# Fitting an antibody to a DUF2007 protein

Our target is a DUF2007 domain-containing protein from Hyphomonadaceae: MEEIIRTNNAVELSVIDTRLTEAGIEHVVLDGFTSGMEGSIGAIPRRVLVFSEDKAAALALIEDVLKGE

We start from this antibody Fv: VH: QVQLVQSGAEVKKPGSSVKVSCKASGYYSNRFGINWVRQAPGQGLEYLGIISMNDGKTNYNEKFKGRVTITADKSTSTAYMELSSLRSEDTAVYYCARLLMWKDGLVLSFPVWGQGTMVTVSS VL: DVVMTQSPLSLPVTLGQPASISCRSSQSLVHSELGNLLYWFQQRPGQSPRRLIYQATIRASGVPDRFSGSGSGTDFTLKISRVEAEDVGVYYCMQVIQFPPTFGQGTKLEIK

The site takes in a target helix carrying Asp17 and Thr21, a loop from Gly24 to His27, and a strand of Val28, Val29 and Leu30, with Phe51 and Glu53 nearby. Binder residues are labelled heavy or light, and numbering is sequential along each chain, following no antibody scheme.

Every structure and outcome we discuss is computed, and none is measured in an assay. Each candidate is made from the best design so far, the parent sequence, and compared with it.

## 1. Heavy L99G

The predicted effect of heavy L99G on affinity is strongly beneficial. With leucine at this CDR-H3 position, the antibody cannot be placed reliably on the target. With glycine it can, although heavy Gly99 only grazes target Glu26. Removing the side chain may make room, or let the loop bend so that its neighbours reach the surface. This candidate becomes the parent sequence.

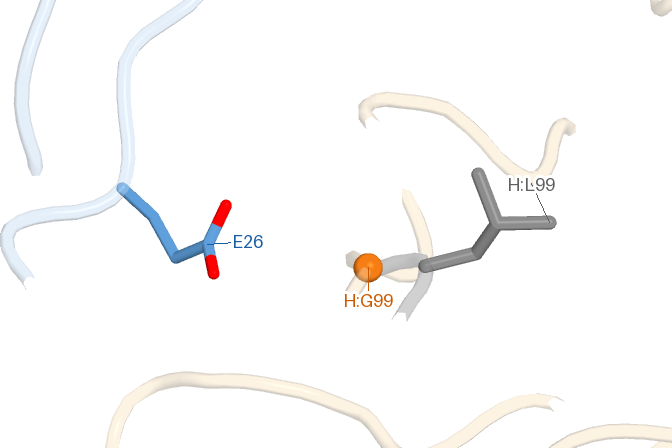
Heavy L99G beside target Glu26, with the old side chain in gray, the new residue in orange and the target in blue. Throughout, dashed lines are the polar contacts of just the one model drawn; the text goes by what most predictions agree on, which may be fewer bonds.

## 2. Heavy F32V + P111L

Heavy F32V + P111L gives a much worse binder in the prediction. In CDR-H1, heavy Phe32 rests against target Glu26, which the smaller valine hardly reaches. In CDR-H3, leucine meets target Thr21 as proline did. Hydrogen bonds to target Ala23 and Asp54 disappear while the light chain gains contacts, suggesting a shifted fit. We cannot say which edit is responsible.

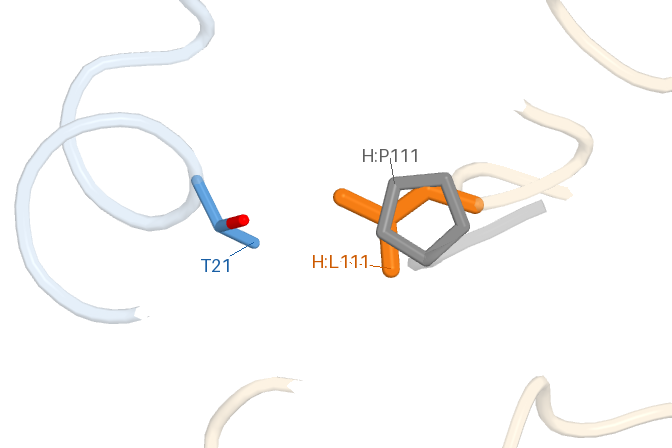
Heavy P111L beside target Thr21.

## 3. Heavy R31N + G99R

Under heavy R31N + G99R, predicted affinity moves sharply downward. In the parent sequence, heavy Arg31 of CDR-H1 lies against target Phe51 and forms a salt bridge with target Glu53. The candidate has no dependable binding arrangement. Asparagine gives up that charge pairing, and arginine puts bulk back at heavy position 99, so either edit could be costly.

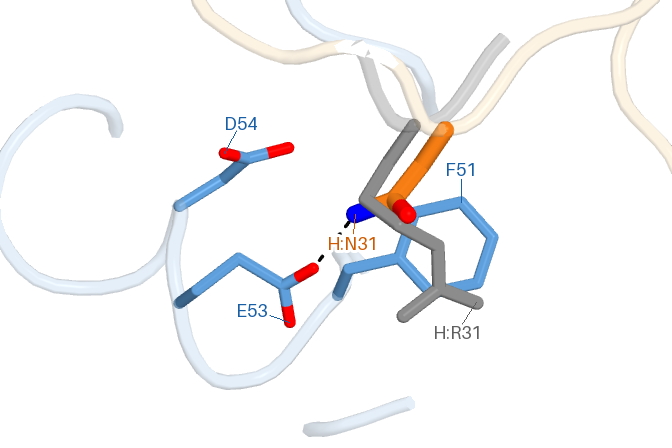
Heavy R31N with target Phe51, Glu53 and Asp54.

## 4. Light S32E

The light S32E variant is expected to bind about as well as the parent sequence. This CDR-L1 serine skims target Phe33 and Thr34, and glutamate skims target Asp31 and Phe33. Such a loose association probably leaves the new charge in water, where it matters little. We keep serine.

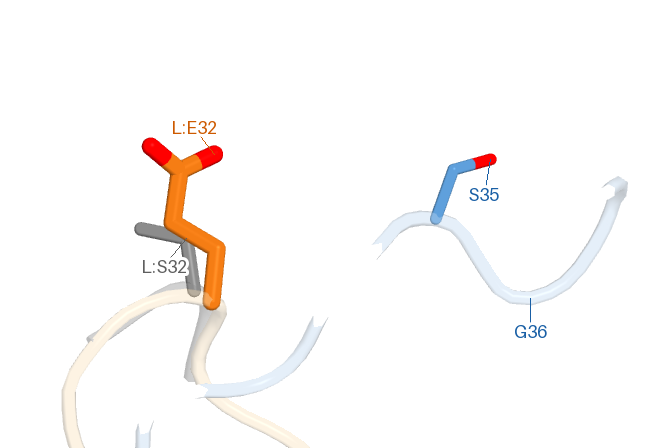
Light S32E with target Ser35 and Gly36.

## 5. Heavy R98G + light Y54L

The computed effect of heavy R98G + light Y54L on affinity is severely detrimental. Heavy Arg98 in CDR-H3 makes a salt bridge with target Glu26 and a hydrogen bond to the backbone of target Gly24. Light Tyr54, in the framework, hydrogen-bonds to target Asp17. Neither replacement offers a polar side chain, and the complex becomes uncertain. With two regions disturbed together, we cannot divide the cost.

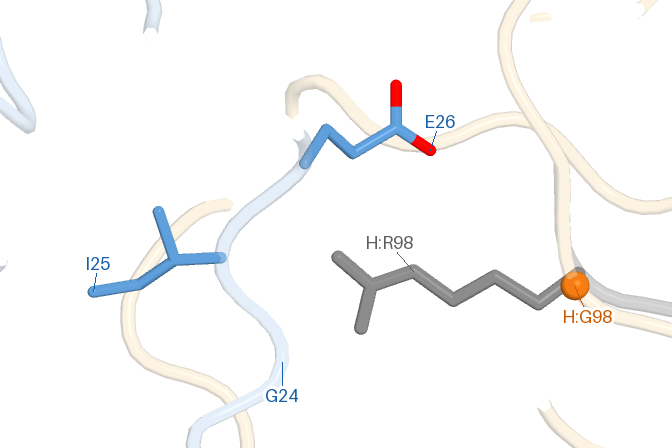
Heavy R98G with target Gly24, Ile25 and Glu26.

## 6. Heavy W102R + light S32E

Heavy W102R + light S32E yields a far worse predicted binder. Heavy Trp102 in CDR-H3 covers target Val28 and Leu30, a hydrophobic surface poorly suited to a charged arginine. No trustworthy placement remains. Since the peripheral light S32E edit made little difference alone, replacing the tryptophan is the likely cause.

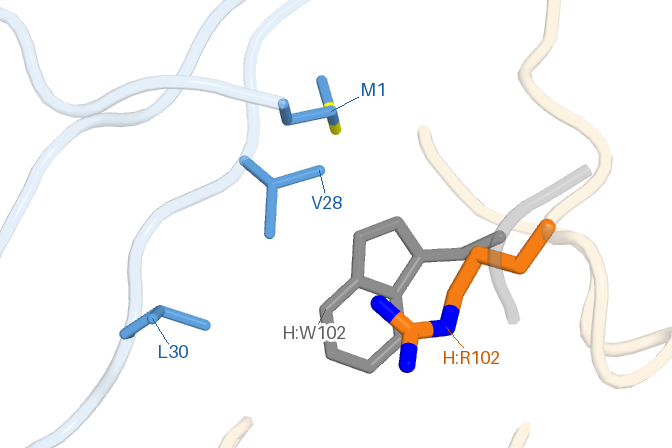
Heavy W102R with target Met1, Val28 and Leu30.

## 7. Heavy L100N

Under heavy L100N, modelled affinity falls steeply. This CDR-H3 leucine sits against target Glu26 and Val28, and with asparagine the antibody finds no clear position. The two side chains are similar in size, so the trouble is probably polarity: an amide is expensive to bury without hydrogen-bonding partners.

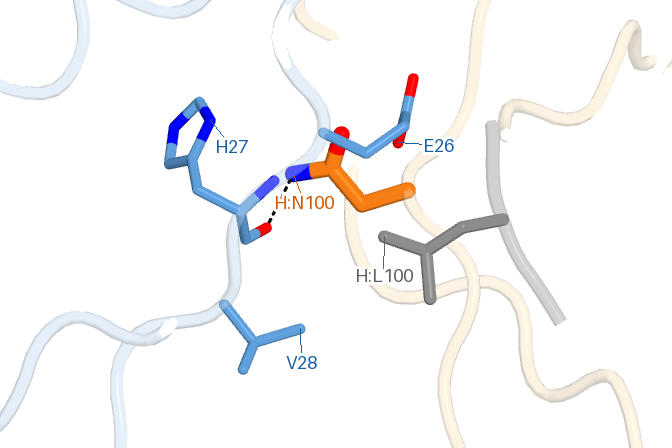
Heavy L100N with target Glu26, His27 and Val28.

## 8. Heavy F32K + light G35E

For heavy F32K + light G35E, the interface is predicted to bind much worse. Heavy Phe32 leans on target Glu26, and light Gly35 in CDR-L1 just reaches target Asp31. Lysine removes an aromatic ring, while glutamate adds bulk and negative charge near an aspartate. Both are plausible problems, but the new complex is too uncertain for us to inspect.

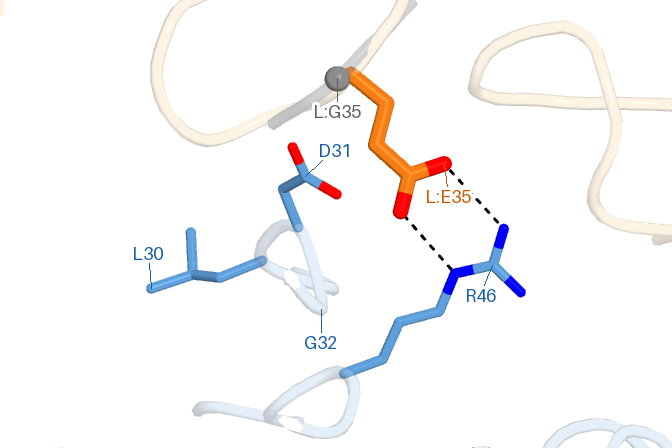
Light G35E with target Leu30, Asp31, Gly32 and Arg46.

## 9. Heavy S109N

From heavy S109N, essentially no effect on affinity is expected. Serine in CDR-H3 hydrogen-bonds to target Glu26, and asparagine keeps that bond while adding one to the backbone of target His27. Meanwhile, heavy Ser29 loses its bond to target Asp54, and heavy Leu100 trades target Glu26 and Val28 for Phe51. The gains and losses may cancel, and the parent sequence stays.

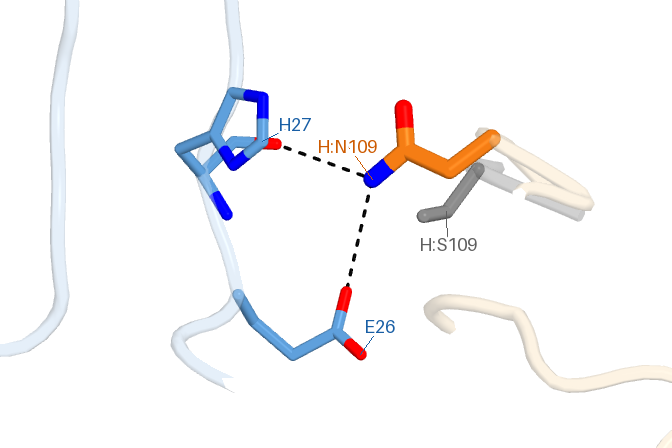
Heavy S109N with target Glu26 and His27.

## 10. Light S32T

Light S32T brings no real change in computed binding. Serine brushes target Phe33 and Thr34, whereas threonine brushes target Gly32 and Phe33. A backbone bond between heavy Tyr28 and target Ala23 is lost at no evident cost. Having accepted both a charge and a branch, this light-chain position looks permissive. We again keep serine.

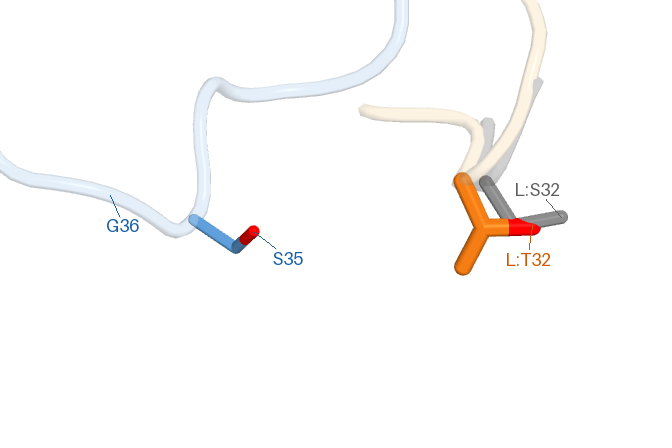
Light S32T with target Ser35 and Gly36.

## 11. Heavy L108S

Under heavy L108S, the expected affinity drops a long way. Leucine in CDR-H3 presses on target Val28, while serine makes no lasting contact. Heavy Leu100 also leaves that valine, and heavy Ser109 loses its bond to target Glu26. New contacts with target Glu22 and Val29 do not compensate. The leucine may help hold the whole loop in shape.

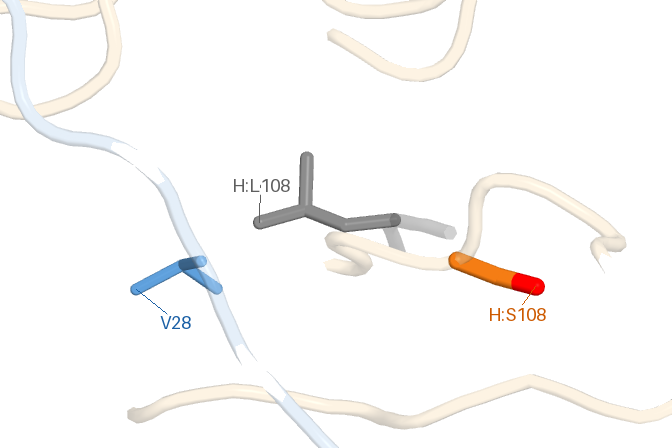
Heavy L108S beside target Val28.

## 12. Heavy P111H

The heavy P111H variant is modelled to bind much like the parent sequence, which we retain. Histidine rests on target Thr21 just as proline does. Heavy Leu100 moves from target Glu26 and Val28 to Phe51, and heavy Leu108 also lets go of target Val28. Notice that this last contact is dispensable here, so its loss alone probably does not explain heavy L108S.

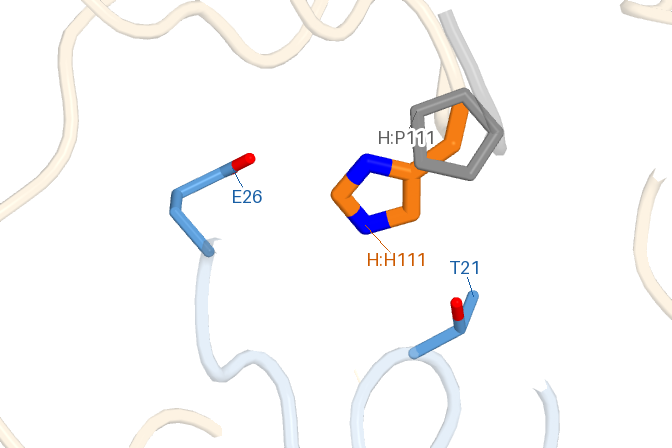
Heavy P111H with target Thr21 and Glu26.

## 13. Light L34Y

The effect of light L34Y on predicted affinity is strongly detrimental. Leucine in CDR-L1 only skirts the target from Val28 to Asp31. Tyrosine settles onto target Val28 and Leu30, but heavy Leu100 loses the former and heavy Trp102 the latter, both picking up target Phe51. The larger ring may compete with CDR-H3 for the strand, though these contacts do not fully explain so large a drop.

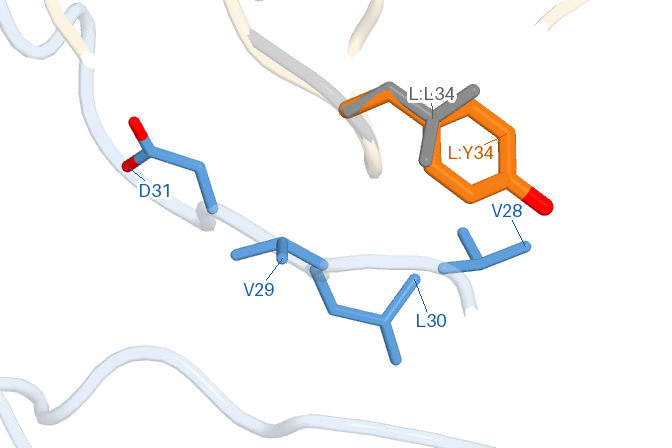
Light L34Y with target Val28, Val29, Leu30 and Asp31.

## 14. Heavy Y28T + light I58L

Heavy Y28T + light I58L makes a better predicted binder. Heavy Tyr28 in CDR-H1 touches target Ile25 and shares a backbone hydrogen bond with target Ala23, while threonine has no consistent contact. In CDR-L2, leucine keeps isoleucine's contact with target Val29 but loses target Arg46. Light Tyr54 and Thr57 also lose their hydrogen bonds to target Asp17 and Arg46, respectively.

These losses do not explain the improvement, and neither edit is tested alone. Both go into the parent sequence.

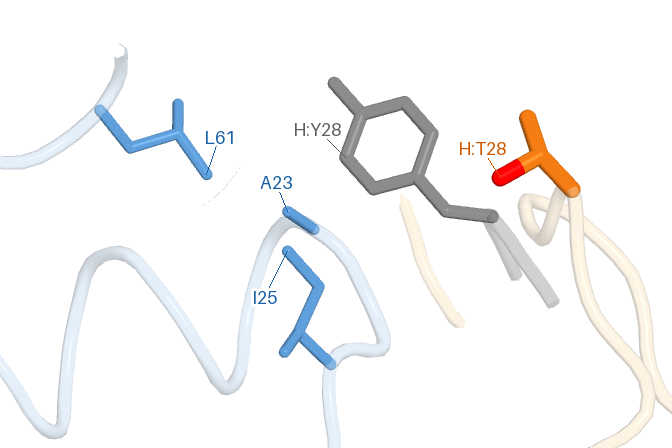
Heavy Y28T with target Ala23, Ile25 and Leu61.

## 15. Heavy R98Q

Under heavy R98Q, computed affinity moves upward. Glutamine replaces arginine's salt bridge to target Glu26 with a hydrogen bond, still lies against that residue, and releases target Gly24. Heavy Thr28 now hydrogen-bonds to the backbone of target Ala23 and Gly24, although heavy Phe32 and Leu100 lose some packing.

The shorter side chain may let CDR-H1 close onto the target loop while still giving the glutamate a polar partner. We carry this edit forward.

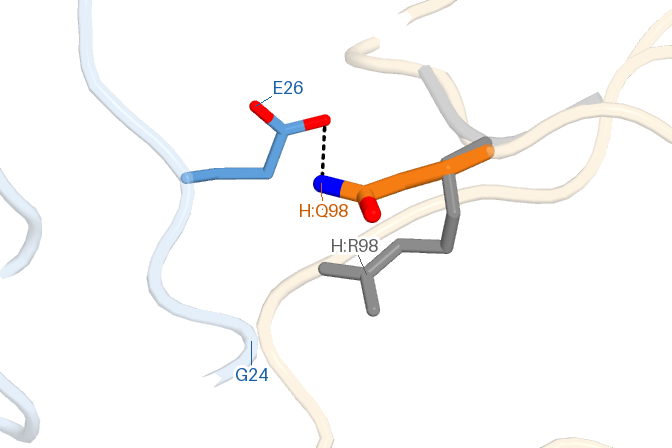
Heavy R98Q with target Gly24 and Glu26.

## 16. Light E33Y + S61R

For light E33Y + S61R, the interface is expected to bind worse. Tyrosine in CDR-L1 keeps the backbone bond to target Asp31 and adds contact with target Leu30. Arginine in CDR-L2 keeps serine's contacts with target Asp17 and Thr18 and extends to Thr21 and Glu22 on the same helix. However, heavy Thr28 loses its backbone bond to target Gly24. Added bulk at either position may nudge the heavy chain out of place.

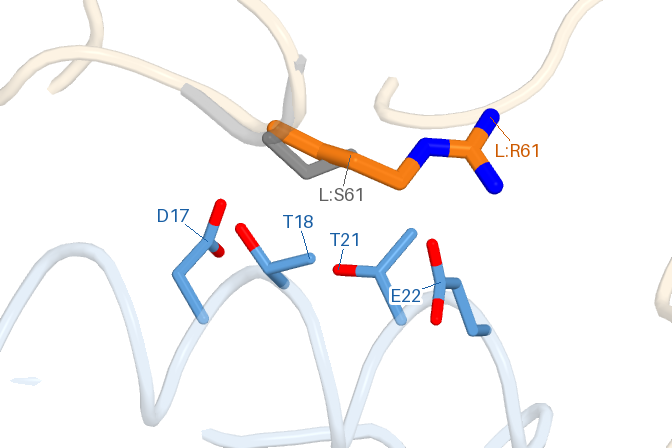
Light S61R with target Asp17, Thr18, Thr21 and Glu22.

## 17. Heavy L100K + light E33K

The modelled effect of heavy L100K + light E33K on affinity is highly detrimental. Heavy Leu100 rests on target Phe51, whereas lysine lies along target Met1, Glu26 and Val28. Light Lys33 preserves the backbone bond to target Asp31, but heavy Thr28 loses its bonds to target Ala23 and Gly24. A need for a nonpolar side chain at heavy position 100 would fit both this result and heavy L100N, although the light-chain charge reversal may contribute.

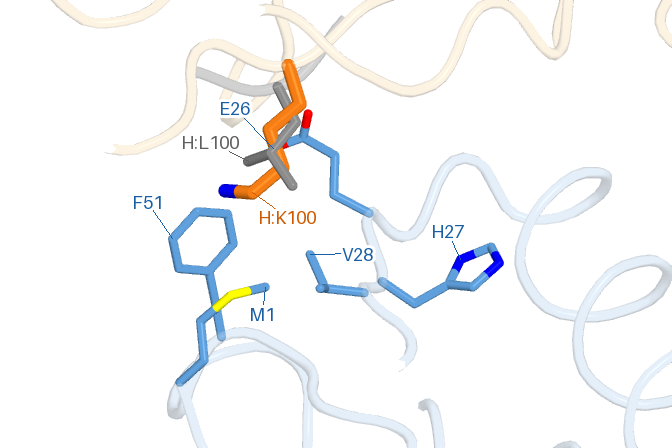
Heavy L100K with target Met1, Glu26, His27, Val28 and Phe51.

## 18. Heavy M53I

Heavy M53I leaves predicted binding about the same. Neither methionine nor isoleucine at this CDR-H2 position stays in contact with the target, so exchanging one hydrophobic residue for another presumably leaves the interface undisturbed. We keep methionine.

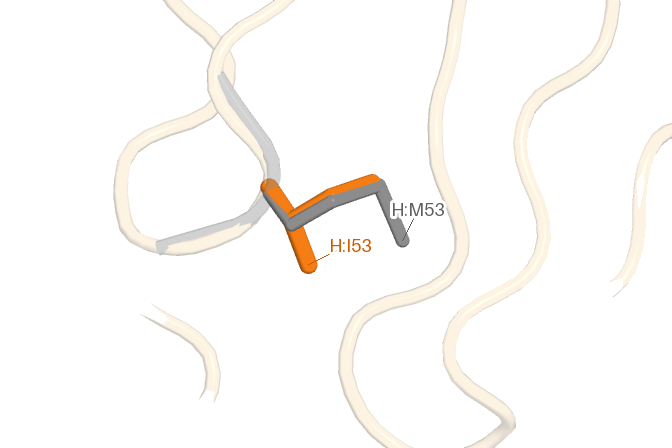
Heavy M53I, with no target residue near enough to draw.

## What this target wants from a binder

The best design overall is candidate 15, which combines heavy Y28T + R98Q + L99G with light I58L: VH: QVQLVQSGAEVKKPGSSVKVSCKASGYTSNRFGINWVRQAPGQGLEYLGIISMNDGKTNYNEKFKGRVTITADKSTSTAYMELSSLRSEDTAVYYCAQGLMWKDGLVLSFPVWGQGTMVTVSS VL: DVVMTQSPLSLPVTLGQPASISCRSSQSLVHSELGNLLYWFQQRPGQSPRRLIYQATLRASGVPDRFSGSGSGTDFTLKISRVEAEDVGVYYCMQVIQFPPTFGQGTKLEIK

It is predicted to bind far better than the start, and its interface is modelled with confidence.

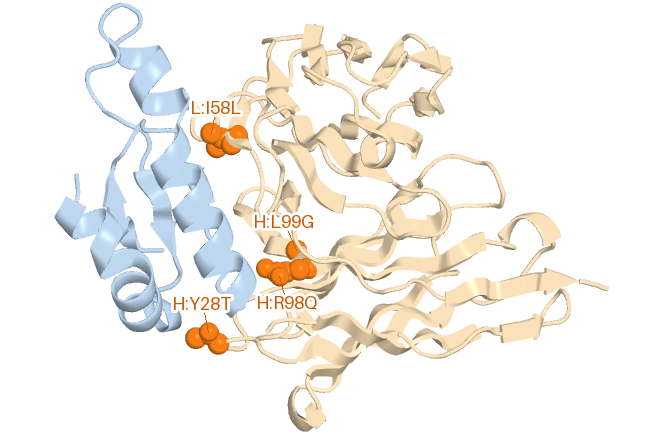
The whole final complex, with the target in pale blue, the binder in pale orange and side chains that differ from the start as orange spheres.

The predictions favor an interface centred on CDR-H3. Heavy Gly99 appears to supply room or flexibility, and heavy Gln98 and Ser109 offer neutral hydrogen-bond donors to target Glu26. Hydrophobic side chains belong at heavy Leu100, against target Phe51, and at heavy Trp102, against target Met1 and Val28. Heavy Leu108 is also worth keeping, perhaps as support for the loop.

Around that centre, the favored design pairs heavy Thr28 with the backbone of target Ala23 and Gly24, and heavy Ser29 with target Asp54. Positive charges at heavy Arg31 and light Arg51 meet target Glu53 and Asp17, while light Gln55 and Leu58 hold target Val29. None of these positions is tested on its own, so their individual importance is less certain.

The predictions argue against bulk at heavy position 99, polar or charged replacements for heavy Leu100, Trp102 and Leu108, and a large ring at light position 34. They tolerate the single edits tried at light position 32 and heavy positions 53, 109 and 111. Above all, they favor keeping the heavy-chain loops seated over adding contacts with larger side chains.